A tryptophan on a β-strand, in the company of phenylalanines, a histidine and several charged side chains, marks this site on a putative lumazine-binding protein from bacteria.

Target sequence: MKRYLFFLLLIVSFCLHAQTEDEKAAKQAIIQFFEGFHQKDSAMMQQVVHKDIILQTTFVNKEGKAQLRTQDASGFINAVVSRAESPVWQEKILSYNVQVDGTMANVWTPYEFWLDGKFLHCGVNSFQLFKDNGQWKIIYLIDTRRKQDCKQ

The starting binder has 93 residues and four helices: MSEEEKFVKKKKEELEEVYEFLEKGGADYASYSMAFSNAVHTLGQLKKFAPDLYEEALDTVVEKMGDAADVDKEELKEELEEFVDDYVKKYLN

Predicted starting complex, target first:
């Protein structure tokens, strides 16, 4: 009986370690995405972006009506890497909330966007990831953009 | 072509790139942020080195960005002016 309990505790500990490893890896893919974004490095971004990625944004327009827009992913990456050196961009990621289920992960990141240390807007990024041959890749990103009521 | 004419031509081309980018992405996060940032860069250069062209360029950017991003144009203009003024102080003083 004590031998079976010991083996059960080892099995539970191993499973928790495996879940933690996937959570770290999914988070690391998002960290690398933003590293590439800030460094203007398309190769760094593309390593963690799936070829069939869908990019969207949602916001409330000046009439108070919710809008949804779809963005061209290759156009987005090209624009990031071709931008001027000044003003300096900073997307400040306030937290990472990670969920993993098998080969799917979600990463929820409240953010603030700053130009040369001056606040421009905030929102949340919602990333969906797929574990593609052992590597986590972003397959969907939708964000919000607003000036007020920033999340932490 | 004079150096001044080359400068003005370059800034107009930069603004056209901003407008093309807005037309492709509209109000999305990256397109808006990129357009705003690039507009601040170009408008700051115009305000310092070709001030006679600045107000018309600013109004055109406000019109096109306001339409594409579906935001209040008076608020956008005020915000752009603040960032442009800070840009000039930081990089072009």
């Amino acid at each position: 009986m004590k031998r079976y309990l010991f083996f059960l505790l080892l099995i539970v500990s191993f499973c928790l370690h495996a879940q933690t490893e996937d959570e770290k890896a999914a988070k690391q893919a998002i960290i690398q995405f933003f590293e590439g974004f800030h460094q203007k490095d398309s190769a760094m971004m593309q390593q963690v972006v799936h070829k069939d990625i869908i990019l969207q944004t949602t916001f409330v327009n000046k009439e108070g009506k919710a809008q949804l827009r779809t963005q061209d992913a290759s156009g987005f990456i090209n624009a990031v890497v071709s931008r001027a050196e000044s003003p300096v961009w900073q997307e400040k990621i306030l937290s990472y909330n990670v969920q993993v289920d098998g080969t799917m992960a979600n990463v929820w990141t409240p953010y603030e966007f700053w130009l040369d240390g001056k606040f421009l807007h905030c929102g949340v990024n919602s990333f969906q990831l797929f574990k593609d041959n052992g590597q986590w890749k972003i397959i969907y990103l939708i964000d919000t953009r607003r000036k007020q009521d920033c999340k932490q | 072509m004079s150096e001044e004419e080359k400068f003005v031509k370059k800034k107009k081309e930069e603004l056209e790139e901003v407008y093309e980018f807005l037309e492709k992405g509209g109000a999305d996060y990256a397109s808006y942020s990129m357009a705003f940032s690039n507009a601040v860069h170009t408008l700051g250069q115009l305000k310092k080195f070709a001030p006679d062209l600045y107000e018309e360029a600013l109004d055109t950017v406000v019109e096109k960005m306001g339409d594409a991003a579906d935001v209040d144009k008076e608020e956008l203009k005020e915000e752009l002016e603040e960032f442009v003024d800070d840009y000039v102080k930081k990089y072009l003083n």

Structures and outcomes here are computed rather than measured, so every verdict on binding is a prediction drawn from a modelled interface. Each mutant is made from, and compared with, the best design so far, called the reference. Mutations are always in the binder, and residues across the interface are introduced by the word "target".

M65, in helix 3, has no lasting contact with the target. What does M65F do?

Prediction: The effect is neutral, and the starting design remains the reference. F65 makes no lasting contact either, which probably explains the indifference.

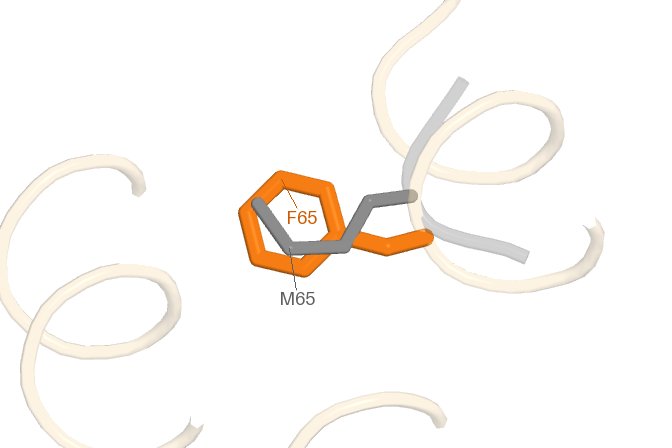
M65F, with no target residue near enough to draw; close-ups show old side chains in gray, new ones in orange and target residues in blue. Dashes in these pictures mark polar contacts in a single prediction; a bond that most other predictions lack is treated as absent in the text.

Loop residue A27 touches target F59 and hydrogen-bonds through its backbone to target R145. H41, in helix 2, meets target A84 and bonds to the backbone of target S86. How does A27G+H41R fare?

Prediction: The predicted effect is positive, and this mutant becomes the reference. G27 only grazes target R69 and R41 stays against target A84, while the binder's G26 gains a backbone hydrogen bond to target R69. Glycine may let the loop settle differently, but neither mutation is tested alone.

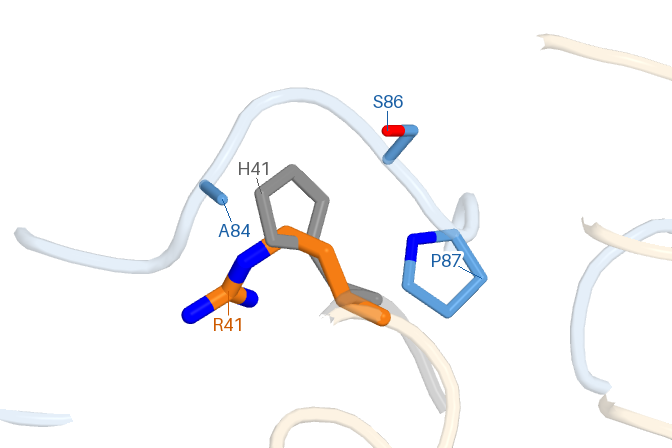
H41R beside target A84, S86 and P87.

In helix 2, Y32 brushes target R145 and R41 rests on target A84. What follows from Y32Q+R41I?

Prediction: This mutant is less likely to bind, by the model, and is dropped. Q32 has no stable partner, I41 shifts to target P87, and the binder's Y87 loses its hydrogen bond to target S86. That indirect loss may contribute.

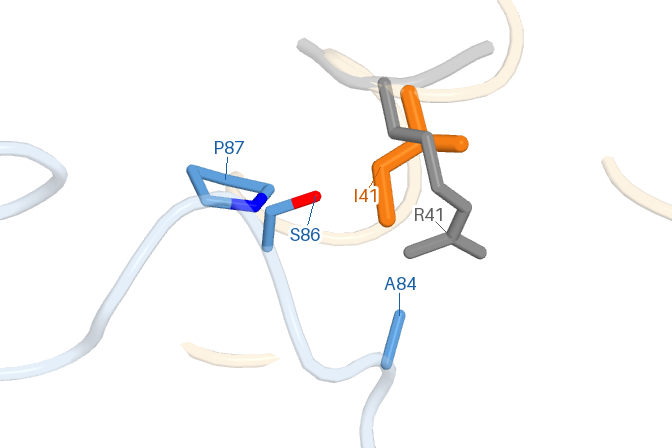
R41I with target A84, S86 and P87.

Loop residue D28 lies against target R69 and Q71. E79, in helix 4, touches target L120 and forms a salt bridge with target K147. Does D28E+E79D matter?

Prediction: Little changes, so the reference stands. E28 hydrogen-bonds to the backbone of target Q71, while D79 keeps the bridge but leaves target L120. Both charges are preserved, and the small gains and losses may cancel.

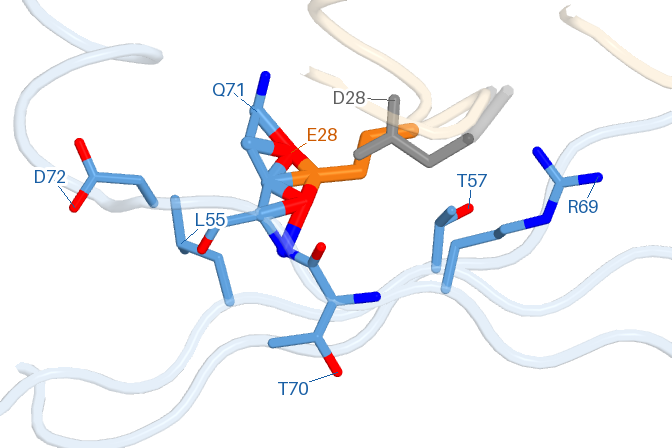
D28E among target T57, R69, T70 and Q71.

Loop residue Y29 contacts target T57 and R145. What happens when Y29F removes its hydroxyl?

Prediction: By the model, binding is about as likely as before, and tyrosine stays. F29 nestles against target Y111, H121 and D143, suggesting that the ring can find a seat without its hydroxyl.

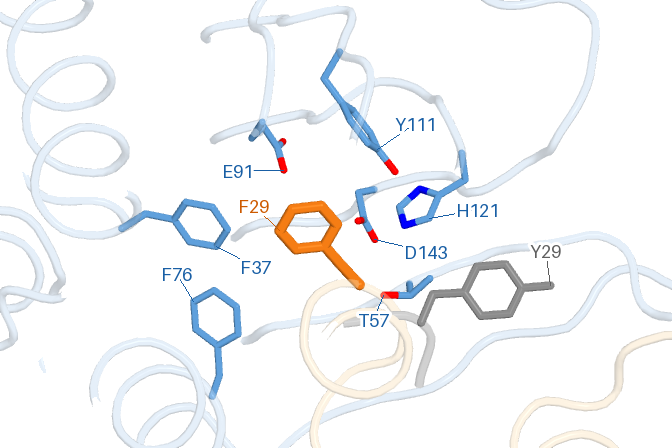
Y29F near target Y111, H121 and D143, with the old binder overlaid on the new pose.

M34, in helix 2, sits among target F76, A79, V80 and W89. In helix 4, F83 touches target L115, K118 and L120, and K90 pairs with target D116. What comes of M34F+F83Y+K90S?

Prediction: The predicted effect is negative, so none is kept. Y83 adds a hydrogen bond to the backbone of target F119, but F34 loses target F76 and V80, and S90 forfeits the salt bridge. The losses plausibly outweigh the gain.

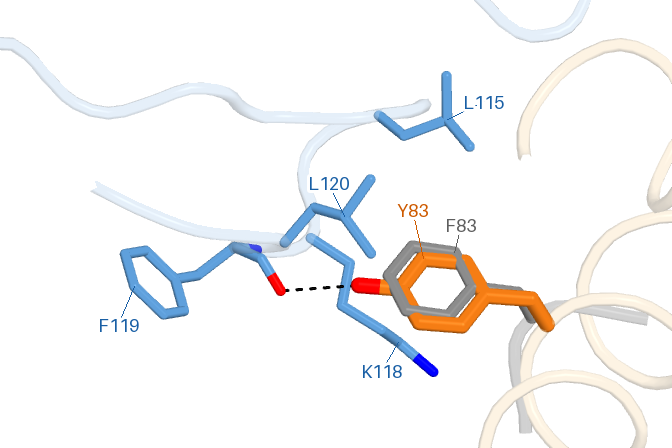
F83Y with target L115, K118, F119 and L120.

In the loops, G26 bonds through its backbone to target R69, and V71 skims target K62. Y87, in helix 4, lies on target S86 and P87, hydrogen-bonding to the serine. What does G26Q+V71Y+Y87S do?

Prediction: Binding becomes less likely, by the model, and the reference holds. Q26 keeps the backbone bond and Y71 reaches target R145 and K147, but S87 loses touch. Removing that ring may be the cost, though it is not isolated.

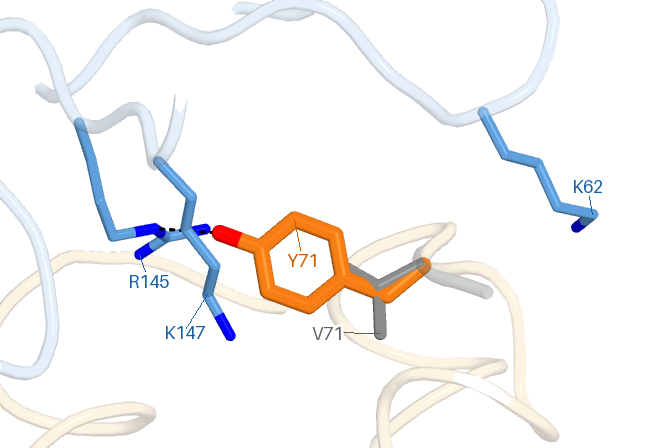
V71Y near target K62, R145 and K147.

R41 touches target A84, loop residue D70 hydrogen-bonds to target N61 and pairs with target K62, and E79 pairs with target K147. How does R41K+D70S+E79R compare?

Prediction: The mutant is set aside, its predicted effect negative. K41 still meets target A84, but S70 loses both the salt bridge and the bond to target N61. R79 trades its bridge for a bond to the backbone of target F119. Although the binder's E75 takes over target K147, removing acids near these lysines probably hurts.

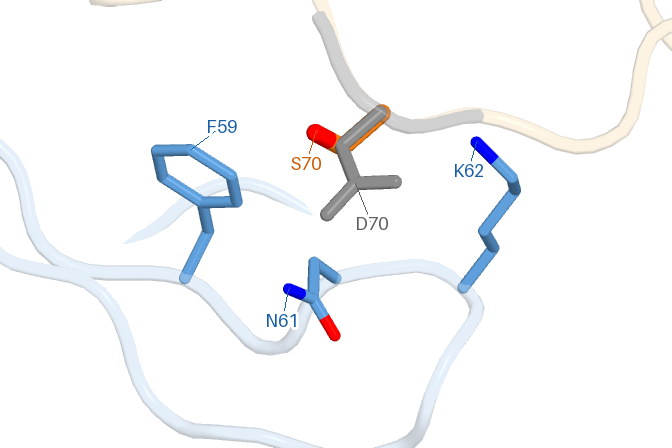
D70S beside target F59, N61 and K62.

S33, in helix 2, leans on target F113. What is the effect of S33D?

Prediction: It is positive, giving a new reference. D33 contacts target W89, F113 and H121 and hydrogen-bonds to the histidine, while the binder's D28 and Y29 gain backbone bonds to target R145 and T57, respectively. A short carboxylate seems well suited to accept a bond from histidine without crowding the surrounding rings.

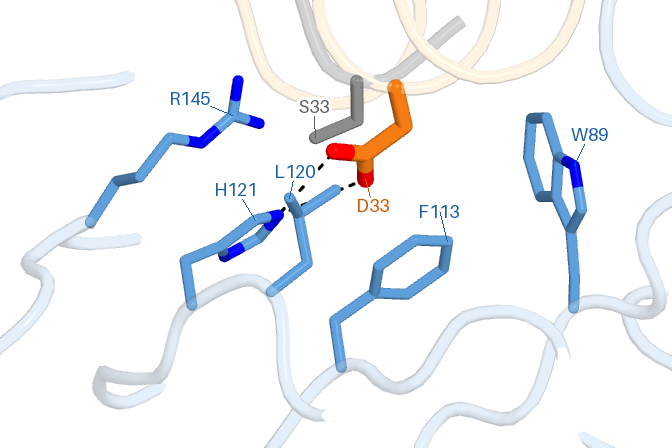
S33D among target W89, F113 and H121.

M34 now touches target A79, R83 and W89, whereas E23 in helix 1 and F49 in helix 2 have no regular target partner. What about E23K+M34W+F49K?

Prediction: The predicted effect is neutral, and nothing is carried forward. W34 keeps those neighbors and hydrogen-bonds to target S82; neither lysine engages. The binder's V40 loses target P87, perhaps offsetting the new bond.

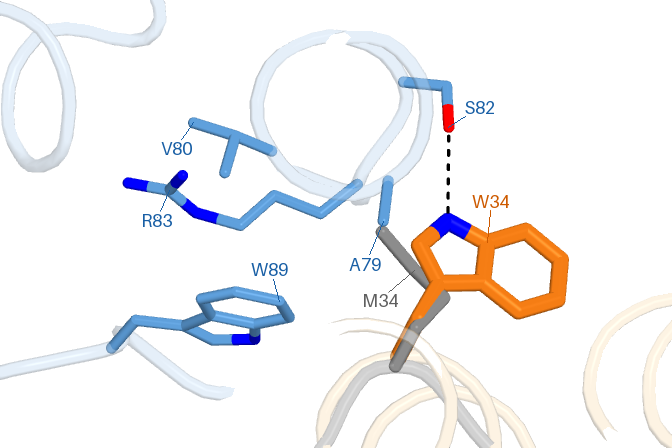
M34W with target A79, S82, R83 and W89.

Y29 now lies against target F76, E91 and D143, hydrogen-bonding to the glutamate. V40, in helix 2, touches target P87. How does Y29W+V40Y fare?

Prediction: It is far less likely to bind, by the model, and is discarded. W29 bonds to target D143 and Y40 stays on target P87, but backbone hydrogen bonds from binder positions 26, 28 and 29 disappear. Added bulk at either position may dislodge the loop.

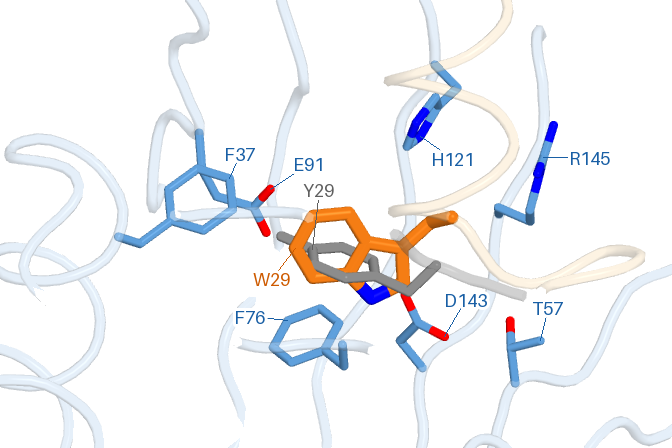
Y29W among target F76, E91, D143 and R145.

D28 hydrogen-bonds to target Q71, Y32 rests against target R145, and D33 bonds to target H121. What results from D28S+Y32R+D33F?

Prediction: The predicted effect is strongly negative, leaving the reference in place. S28 retains target Q71, but R32 brings positive charge beside target R145, and F33 touches target W89 and F113 without the histidine bond. Repulsion and the lost bond are both plausible causes.

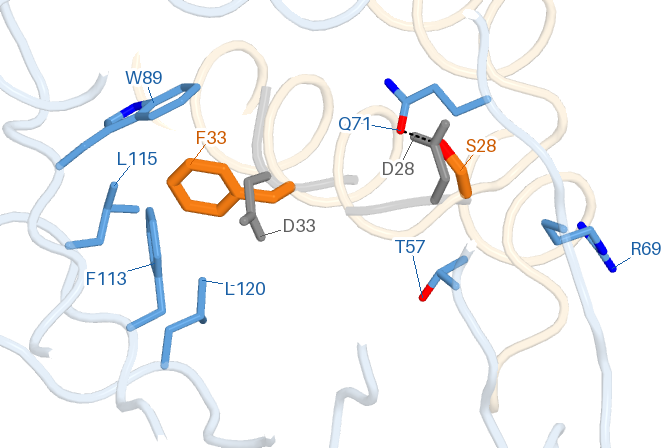
D33F and D28S with target Q71, W89 and F113.

Loop residue D72 grazes target K62, and K90 forms a salt bridge with target D116. What does D72W+K90R change?

Prediction: Binding is no more or less likely, by the model, so neither is adopted. W72 settles against target K62 and R90 bonds to the backbone of target D116, but the binder's D86 loses its bridge to target K118. The exchange appears even.

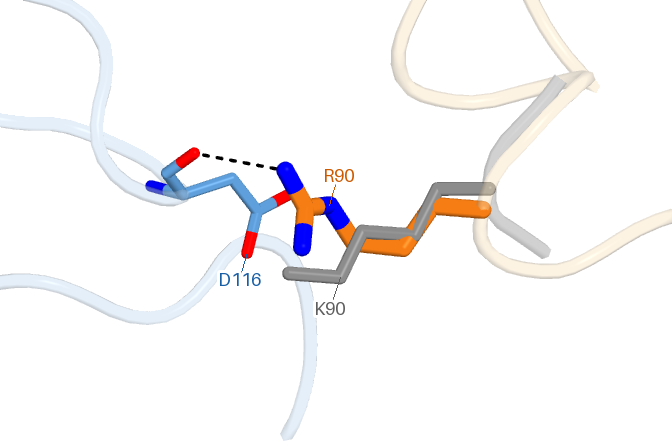
K90R beside target D116.

D33 bonds to target H121, while E79 and K90 pair with target K147 and D116, respectively. What follows from D33Y+E79M+K90H?

Prediction: A large negative effect is predicted, and the reference stays. Y33 still bonds to target H121 but leaves target W89 and F113. M79 touches target L120 and K147 without a charge, and H90 disengages. Two lost bridges and an oversized residue at 33 could each contribute.

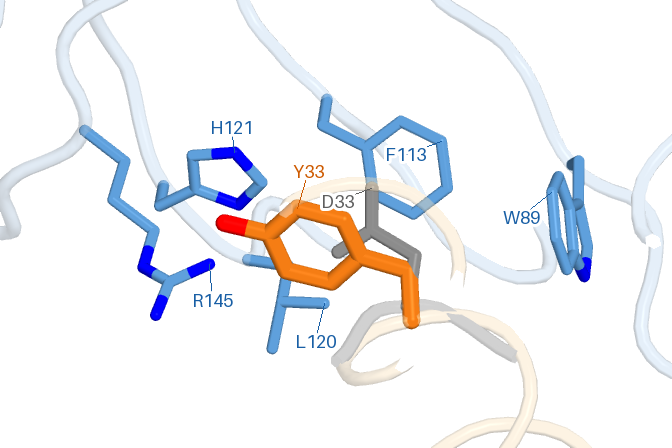
D33Y near target W89, F113, L120 and H121.

Y29 hydrogen-bonds to target E91, D33 does so to target H121, and R41 touches target A84. How does Y29R+D33A+R41V compare?

Prediction: By the model, it is less likely to bind, and it goes no further. R29 forms salt bridges with target E91 and D143, yet A33 cannot bond to the histidine and V41 only skims target S86 and P87. The new bridges may not repay those losses and the cost of stripping water from arginine.

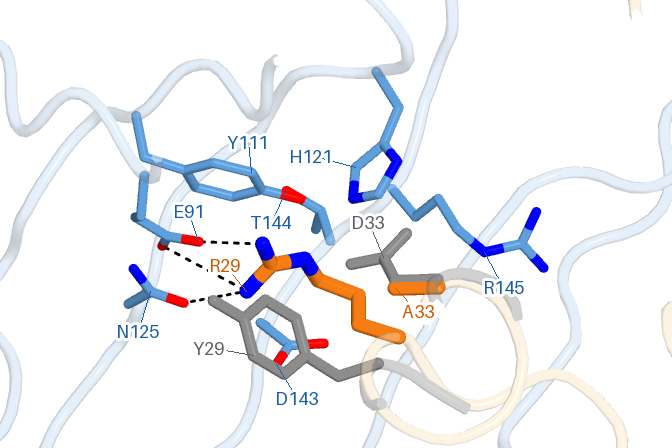
Y29R and D33A with target E91, Y111, H121 and D143.

M34 contacts target A79, R83 and W89. What does M34W do alone?

Prediction: The effect is neutral, so methionine remains. W34 again adds a bond to target S82 while the binder's V40 loses target P87. This patch seems to accommodate the larger ring without rewarding it.

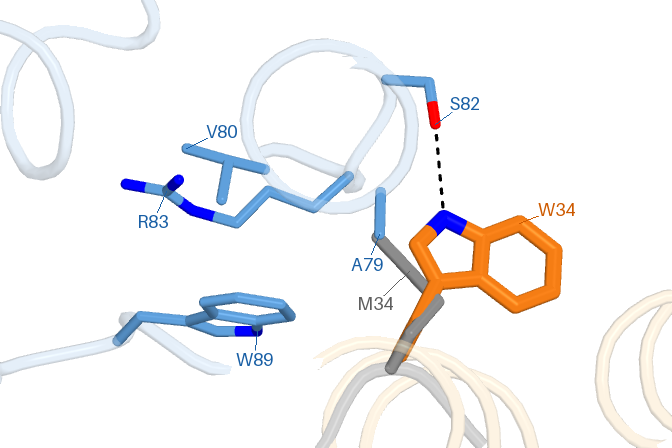
M34W beside target A79, V80, S82 and W89.

D28 hydrogen-bonds to target Q71 and, through its backbone, to target R145; E23 and F49 lack stable target contacts. What comes of E23K+D28G+F49K?

Prediction: This mutant is more likely to bind, by the model, and becomes the reference. The lysines stay unengaged and G28 makes only glancing contacts, but the binder's Y29 gains target L55 and a backbone bond to target Q71. Since both lysines appeared earlier in a neutral mutant, the likeliest explanation is that glycine lets the loop reseat, although D28G is never tested alone.

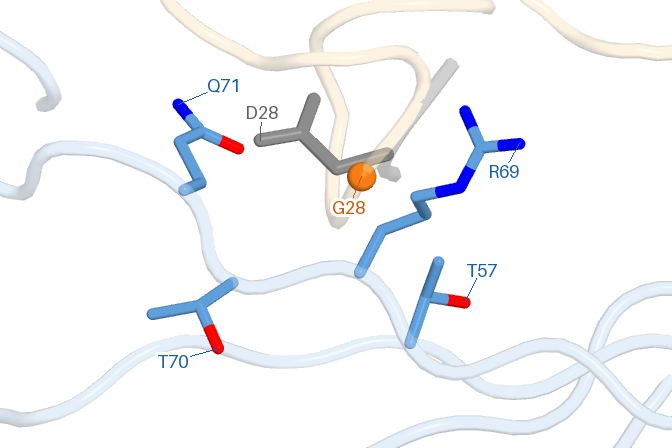
D28G near target T57, R69, T70 and Q71.

F21, in helix 1, rests on target A79. What does F21W do?

Prediction: The predicted effect is neutral, and phenylalanine is retained. W21 touches the same alanine, so its extra surface apparently goes unused.

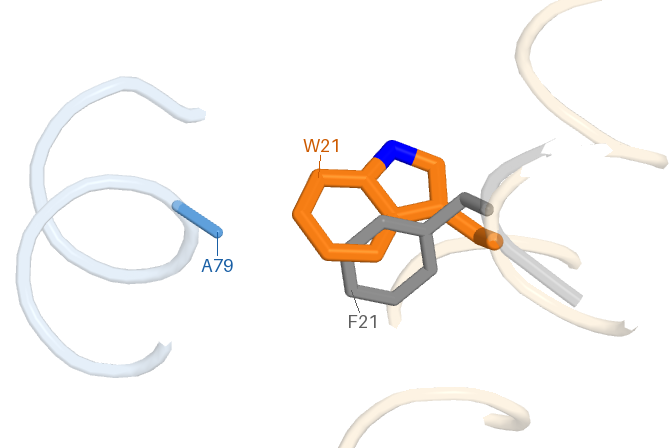
F21W beside target A79.

The best design carries E23K+A27G+D28G+S33D+H41R+F49K. It is far more likely to bind than the start, by the model, and its interface is predicted with confidence.

Final sequence: MSEEEKFVKKKKEELEEVYEFLKKGGGGYASYDMAFSNAVRTLGQLKKKAPDLYEEALDTVVEKMGDAADVDKEELKEELEEFVDDYVKKYLN

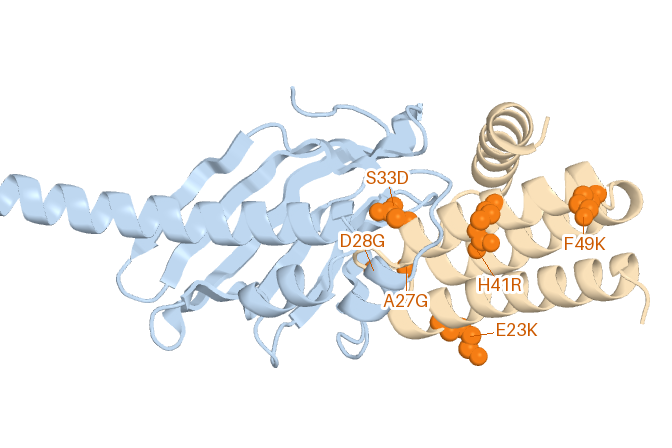
The whole final complex, with the target pale blue, the binder pale orange and side chains that differ from the start as orange spheres.

The predictions favor a glycine-rich loop at binder positions 26 to 28, offering backbone bonds to target R69 and R145, followed by a single aromatic ring at 29 against target L55, F76, L141 and D143. In helix 2, they favor aspartate at 33 facing target H121, the only improvement isolated by a single mutation. Methionine or tryptophan at 34 covers target A79 and W89, supported by the binder's untested F36 and S37, while Y32 and R41 rest on target R145 and A84.

Elsewhere, the favored design keeps aromatic rings at binder positions 83, 87 and 91, acids at 70, 79 and 86 facing the target's basic residues, and a base at 90 facing target D116. The predictions disfavor mutants with large rings at 33, added bulk at 29 and 40 together, a positive charge beside target R145, or serine at 87 or 90, though each of these warnings rests on mutations made in combination.